A methionine on a loop of the target, directly beside a second methionine, marks a site where hydrophobic side chains mix with aspartates. The target is protein-N(Pi)-phosphohistidine--sugar phosphotransferase, and the binder is a nanobody. Every structure and binding outcome here is a computational estimate, and none has been measured.

Target sequence: MFGFKKKSKSVKLNAIASGQLISITAVADDVFAQKMMGDGFAVEPNDGEITAPTAGKIESVADTKHAIMMTTTDGLEIMLHLGLDTVKLKGAPFETHVKVGDTVALGDPLVTMDLEAIQAADKKTTVMTVVTNMDDVEKMDVIPNQMVTKNDAVATVTVQSK

Starting nanobody: QVQLQESGGGLVQPGGSLRLSCAASGFTGRVVRSSWVRQAPGEGREWVSDIRGRTGDTYYADSVKGRFTIARDNVKNTLYLLMDSLKSDDTAVYYCARLEFDERDLFPRLYWGQGTQVTVSS

A model of the two together, with the target as the first chain:
């Protein structure tokens, strides 16, 4: 039968924060909205607790703590980007709970964001979950915009076989 | 310091052709993608085409598919847009854009050239 030597795998991704789920194309930053870093989704958070969208390994934590790169066992490369233009805040509003090399489970705490401090600095608190290796992705389905919690699966990513 | 400099714009009749160039200098980051973006007066920006730094894959907006070709010359560090079968709707300022990524600070940096005018008019 077609495809019995190659089998697509699906990865479910939770929201990384509680709040309003929006399409990545609605993010107020062209780099993300034009999918220049990859496809994904965003949350306008109502709470600063950021949690792992899936099980995986922490590959990088930005020096300025505003972003994390992780990989899944199925080979997805995921960028978690916390706020817009928050690299300029030099880590001040972020308390990071993980380090490079850590293995995390779905829902594990990753970062506490100080939403008020970010807003006081005239920055948006939008958080993005972006799959950066889209060449390895067959399709990505995100649920319609709605209020979500970090316990909600919001996307299914189908990984291409190699 | 980083610089993007477009050239090759001008006035052309409908059905004509132009070749835009964007010379890049001073960049040290990992290129994620290079793009041509256009803006007509009173309108928003339209991403016309891009080429991916990792794979070399190309993408085109539906409005230009089959008429425009993006290409790069890594030796000259130059991005091109070959425009054929030009229409009046293609009249715009065309900008070169380059997205770089630094893995240490995980910061995507989008750089812009100053633009080159393309006018398609009889």
């Amino acid at each position: 039968m077609f495809g019995f030597k190659k089998k697509s795998k699906s990865v479910k991704l939770n929201a990384i924060a509680s709040g309003q789920l929006i399409s990545i194309t609605a993010v107020a930053d062209d780099v993300f909205a034009q999918k220049m870093m990859g496809d994904g989704f965003a949350v306008e958070p109502n709470d600063g607790e950021i949690t792992a969208p899936t099980a995986g390994k922490i590959e990088s934590v930005a020096d300025t703590k505003h972003a994390i790169m992780m990989t899944t066992t199925d080979g997805l490369e995921i960028m978690l980007h916390l706020g817009l233009d928050t690299v300029k805040l030099k880590g001040a509003p972020f308390e990071t709970h993980v380090k490079v090399g850590d293995t995390v489970a779905l829902g594990d705490p990753l970062v506490t964001m100080d939403l008020e401090a970010i807003q006081a600095a005239d920055k948006k608190t939008t958080v993005m979950t972006v799959v950066t290796n889209m060449d390895d992705v067959e399709k990505m389905d995100v649920i319609p915009n709605q209020m979500v919690t970090k316990n909600d699966a919001v996307a299914t990513v189908t990984v291409q076989s190699k | 310091q980083v610089q993007l400099q477009e050239s090759g714009g001008g006035l052309v009749q409908p059905g004509g052709s132009l070749r835009l160039s964007c010379a890049a200098s001073g960049f040290t980051g990992r290129v994620v993608r290079s793009s041509w973006v256009r803006q007509a007066p009173g309108e928003g920006r339209e991403w016309v085409s891009d080429i991916r730094g990792r794979t070399g894959d190309t993408y085109y907006a539906d409005s230009v598919k089959g008429r425009f070709t993006i290409a790069r010359d890594n030796v000259k560090n130059t991005l091109y847009l070959l425009m054929d079968s030009l229409k009046s709707d293609d009249t715009a300022v065309y900008y070169c854009a380059r997205l770089e990524f630094d893995e240490r600070d995980l910061f995507p940096r989008l750089y812009w050239g100053q633009g080159t005018q393309v006018t398609v008019s009889s």

Numbering runs sequentially along each chain, without an antibody scheme. That methionine is the target's Met37, met by the nanobody's Val32 in CDR1 and Leu99, Phe101 and Pro108 in CDR3. Each step is made on the working design, the best so far, and compared with it.

## Position 33

What happens if we change arginine 33 to tryptophan in CDR1? Computed binding stays about level, and arginine is kept. Both residues rest against the target's Met36 and hydrogen-bond to its backbone, so neither contact requires arginine. Elsewhere, CDR3 loses touch with the target's Val31 and Val61 at no evident net cost.

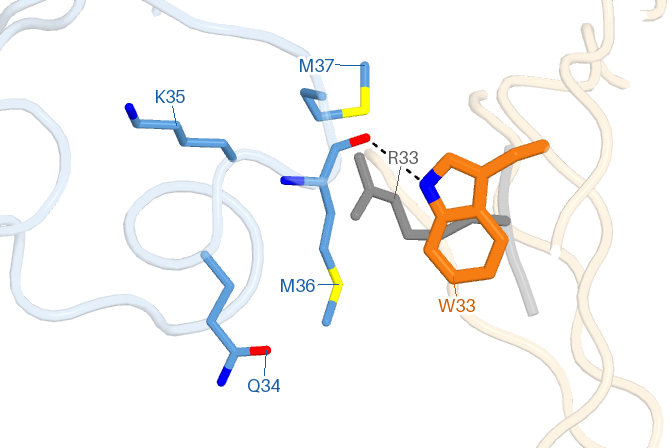
Arginine 33 (gray, the old side chain) to tryptophan (orange, the new one), with target residues Gln34 through Met37 in blue. Dashes in these pictures mark polar contacts in a single prediction; the text goes by what most predictions agree on, which may be fewer bonds.

## Positions 33 and 54

How about arginine 33 to valine, together with arginine 54 to tyrosine in CDR2? The predicted effect is negative. Arg33 held the target's Met36, while Arg54 only grazed its Asn133 and Asp135. The variant cannot be placed reliably, so we have no new contacts to read and cannot blame either mutation alone.

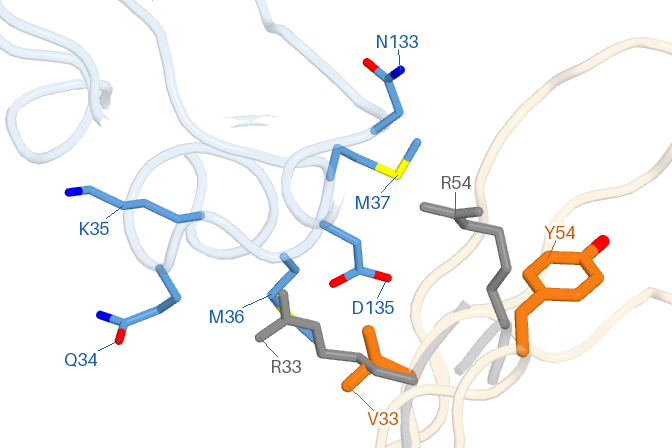
Arginine 33 to valine and arginine 54 to tyrosine, overlaid on the earlier pose near the target's Met36, Asn133 and Asp135.

## Position 55

Does threonine 55 to serine, which removes a methyl group from CDR2, matter? The predicted effect is neutral, and threonine stays. Threonine leans on the target's Asp135, whereas serine hydrogen-bonds to it, apparently an even trade.

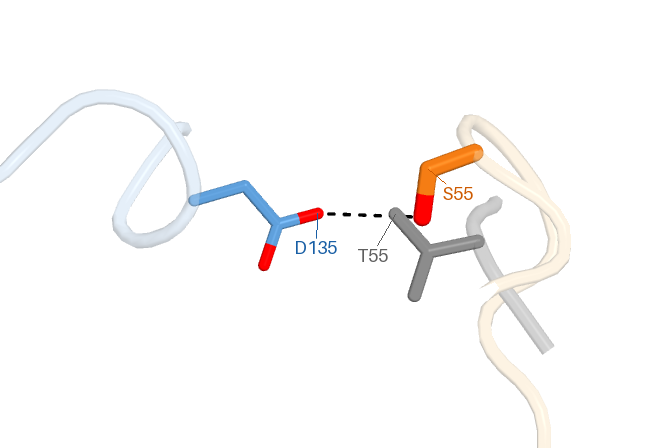
Threonine 55 to serine, beside the target's Asp135.

## Position 54

And arginine 54 to serine? Computed binding hardly moves, so the working design stands. Arginine only brushed the target's Asn133 and Asp135, and serine makes no lasting contact. In this design there seems to be little to lose here.

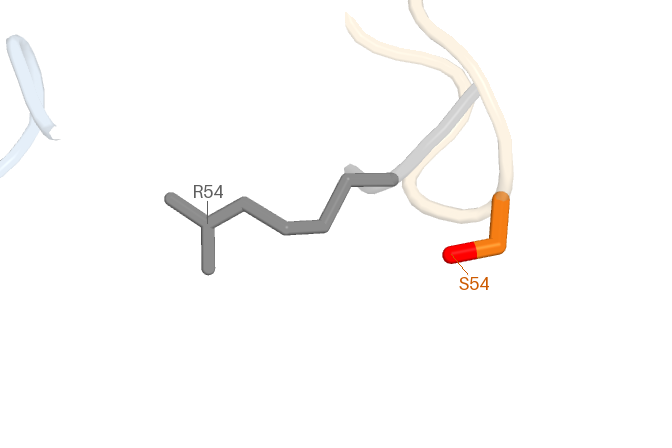
Arginine 54 to serine, with the old binder overlaid on the new pose and no target residue near enough to draw.

## Position 99

Turning to CDR3, what should we expect from leucine 99 to arginine? Computed binding goes down. Leucine nestles among the target's Val31, Met36 and Met37. The variant has no dependable pose, but a charge would plausibly be costly among such nonpolar neighbours.

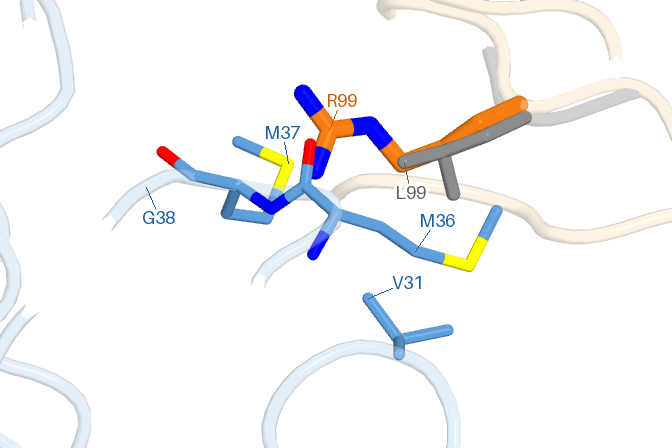
Leucine 99 to arginine, overlaid on the earlier pose by the target's Val31, Met36 and Met37.

## Position 110

What about leucine 110 to lysine, at the other end of CDR3? Here too the predicted effect is negative. Leucine covers the target's Val31 and Met36. Where lysine would sit is uncertain, though its charged tip probably suits that greasy surface poorly.

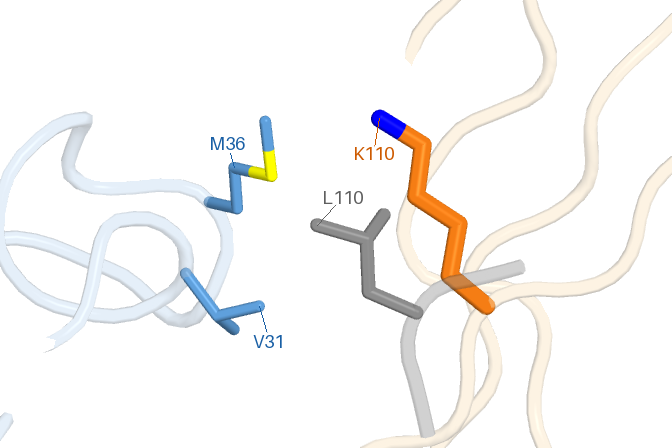
Leucine 110 to lysine, with the target's Val31 and Met36.

## Position 101

What does phenylalanine 101 to leucine do in CDR3? Computed binding goes up sharply, and this becomes the working design. Both side chains lie against the target's Met37 and Met79, so the partners alone do not explain the gain. Perhaps the smaller, more flexible leucine fits the methionines better than a rigid ring does.

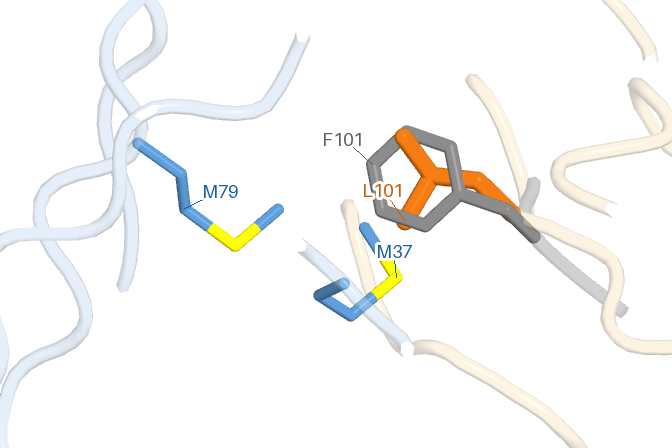
Phenylalanine 101 to leucine, next to the target's Met37 and Met79.

## Positions 99 and 110

What if we now combine leucine 99 to tyrosine with leucine 110 to lysine? The predicted effect is strongly negative. Both leucines met the target's Val31 and Met36, and without them no trustworthy pose emerges. Lysine was already unfavorable alone. Tyrosine's bulk may add to the trouble, but this step cannot separate the two.

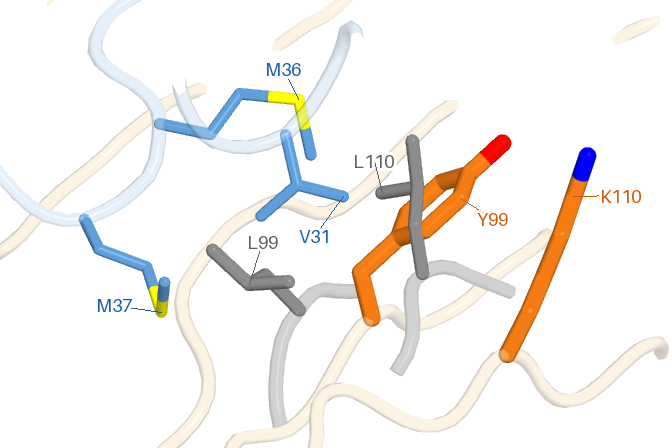
Leucine 99 to tyrosine and leucine 110 to lysine, with the target's Val31, Met36 and Met37.

## Positions 104 and 105

How does the middle of CDR3 take arginine 104 to aspartate plus aspartate 105 to tyrosine? Computed binding drops steeply. Before, Arg104 made a backbone-to-backbone hydrogen bond with the target's Asp63, and Asp105 lay against its Val87. Now the nanobody sits differently, with Asp104 lacking a stable partner and Tyr105 just skimming the target's Ser60. Repulsion between the new aspartate and Asp63 is one possible cause.

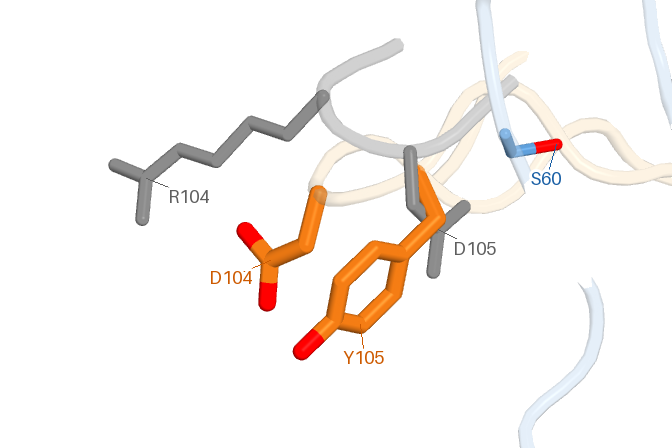
Arginine 104 to aspartate and aspartate 105 to tyrosine near the target's Ser60, with the old binder overlaid on the new pose.

## Position 57

What follows from a charge reversal in CDR2, aspartate 57 to arginine? The predicted effect is positive, and the mutation joins the working design. The old aspartate put a negative charge close to the target's Asp135. Arginine instead lies against that residue and hydrogen-bonds to its backbone, probably replacing repulsion with attraction.

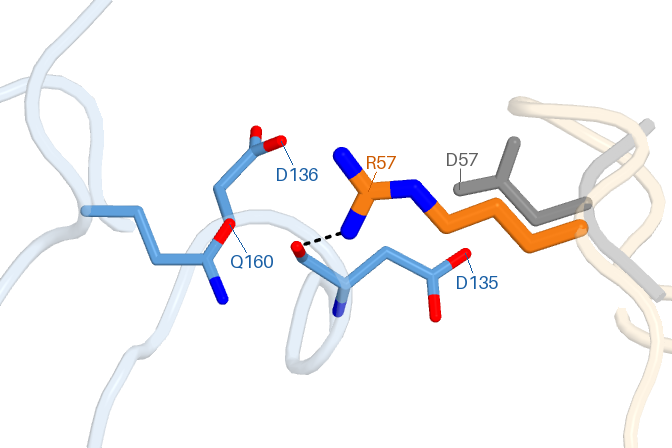
Aspartate 57 to arginine, with the target's Asp135, Asp136 and Gln160.

## Position 105

Where does aspartate 105 to glycine take us? Computed binding falls. Glycine gains a backbone hydrogen bond to the target's His66 but gives up the contact with its Val87. Lost packing, or a floppier loop, may outweigh the new bond.

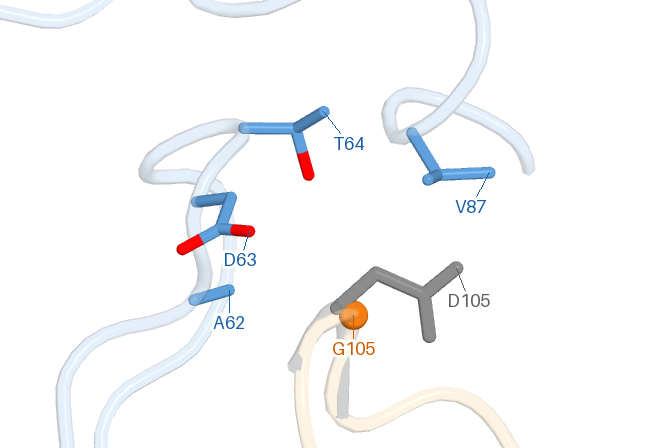
Aspartate 105 to glycine, near the target's Asp63, Thr64 and Val87.

## Positions 54 and 106

Do two conservative mutations, arginine 54 to lysine and leucine 106 to methionine, make a difference? Together they bring computed binding down. In the working design, Arg54 now forms a salt bridge with the target's Asp136, and lysine pairs with its Glu77 instead. Methionine keeps leucine's hold on the target's Ala62, Ala67, Ile68 and Met69 but loses Ser60. The nanobody's Thr55 also slips off the target's Asp135, and any of these shifts could contribute.

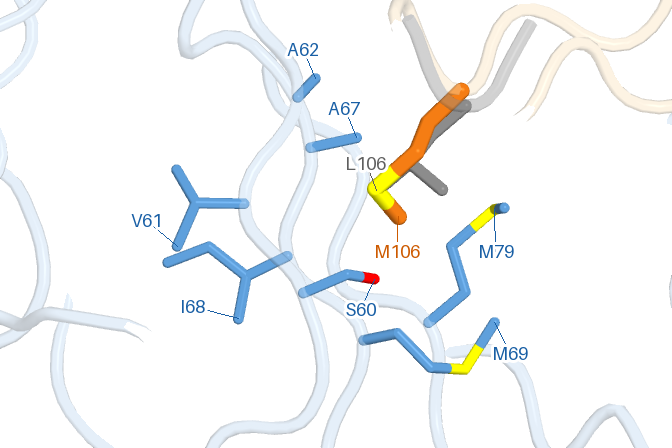
Leucine 106 to methionine, among the target's Ser60, Ala62, Ala67, Ile68 and Met69.

## Position 106

And what of leucine 106 to tyrosine alone? Computed binding goes down by a wide margin. Leucine occupied the largely nonpolar patch around the target's Ala67, Ile68 and Met69. Tyrosine ends up against the target's Glu59 and Glu77 in an altered pose, suggesting that the patch cannot accommodate its ring and hydroxyl.

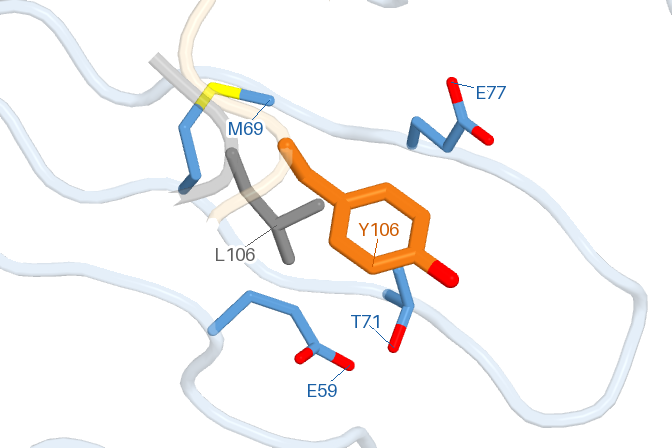
Leucine 106 to tyrosine by the target's Glu59, Met69 and Glu77, with the old binder overlaid on the new pose.

## Positions 99 and 107

What comes of leucine 99 to isoleucine with phenylalanine 107 to threonine? Computed binding is essentially unchanged, and neither is carried forward. Isoleucine retains the target's Met36 but loses Val31 and Met37. Threonine only grazes the target's His66 and Val87, where phenylalanine rested against Val87. Meanwhile, the nanobody's Leu101 leaves Met37 and its Leu106 reaches the target's Val61. These thinner contacts do not readily explain the level result.

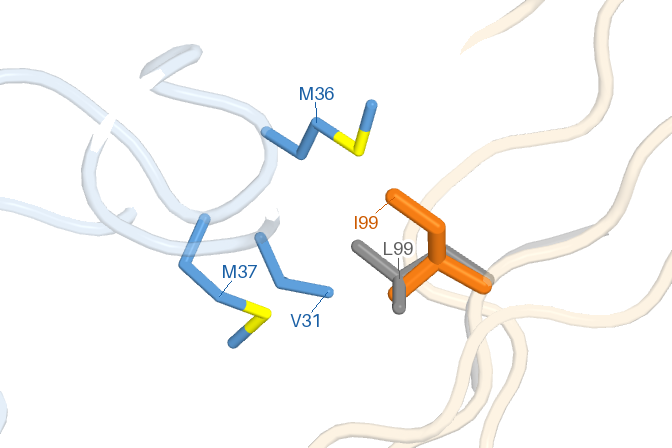
Leucine 99 to isoleucine, with the target's Val31, Met36 and Met37.

## Positions 104 and 105 again

How do arginine 104 to lysine and aspartate 105 to leucine fare together? Computed binding goes up, and both enter the working design. Lysine preserves the backbone hydrogen bond with the target's Asp63, though not the salt bridge that arginine has by now formed there. Leucine keeps the contact with the target's Val87 and adds a backbone hydrogen bond to its His66. A nonpolar partner plausibly suits the valine better, but neither mutation can take the credit alone.

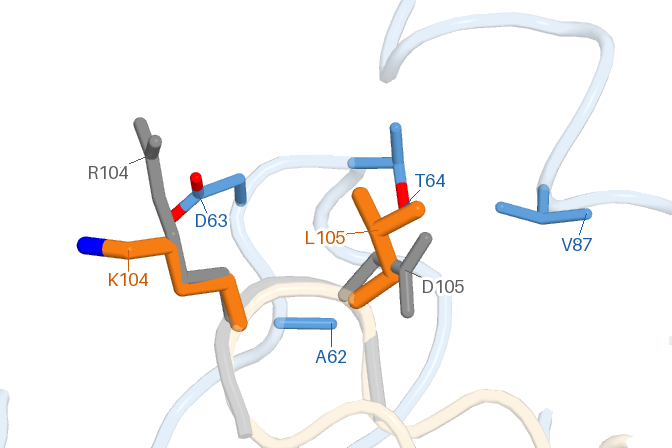
Arginine 104 to lysine and aspartate 105 to leucine, near the target's Asp63 and Val87.

## Position 108

What would proline 108 to lysine do in CDR3? The predicted effect is large and negative, so proline stays. Its ring sits against the target's Val31, Phe32 and Met37. The variant finds no convincing placement, possibly because lysine both brings charge to that surface and removes a restraint on the loop.

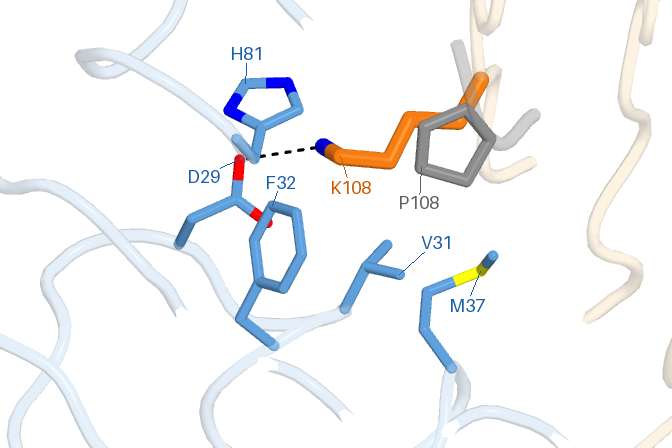
Proline 108 to lysine, with the target's Val31, Phe32 and Met37.

## What the target asks for

The best design carries phenylalanine 101 to leucine, aspartate 57 to arginine, arginine 104 to lysine and aspartate 105 to leucine. Its computed binding is far above that of the start, and its interface is predicted with confidence.

Final nanobody: QVQLQESGGGLVQPGGSLRLSCAASGFTGRVVRSSWVRQAPGEGREWVSDIRGRTGRTYYADSVKGRFTIARDNVKNTLYLLMDSLKSDDTAVYYCARLELDEKLLFPRLYWGQGTQVTVSS

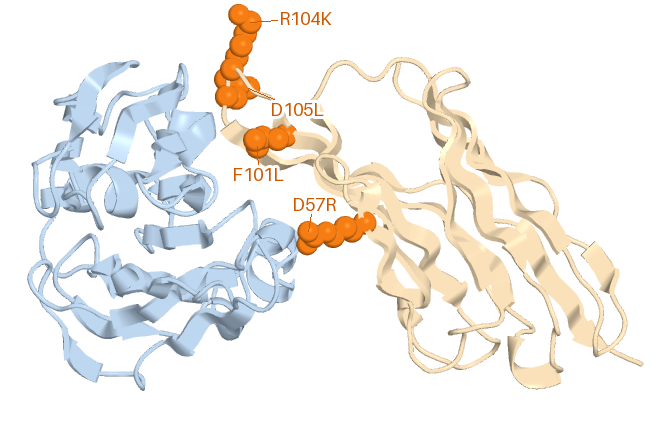
The whole final complex, with the target pale blue, the binder pale orange and side chains that differ from the start as orange spheres.

The predictions favor a CDR3 that lays moderately sized nonpolar side chains over the target's methionines and their neighbours. Leu99, Pro108 and Leu110 cover the region of the target's Val31, Met36 and Met37, supported by Val32 and Arg33 in CDR1. Leucine is preferred to phenylalanine at 101, against the target's Met37 and Met79, and to tyrosine at 106, against its Ala67, Ile68 and Met69.

At 104 and 105, the favored pair is lysine and leucine, with backbone hydrogen bonds to the target's Asp63 and His66 and a side chain against its Val87. In CDR2, the predictions favor positive charges and hydrogen-bond donors: Arg52, Thr55, Arg57 and Tyr59 gather around the target's Asp135, while Arg54 pairs with its Asp136.

They argue against positive charge at nanobody positions 99, 108 and 110, aromatic rings at 101 and 106, glycine at 105, and an aspartate at 57 facing the target's own.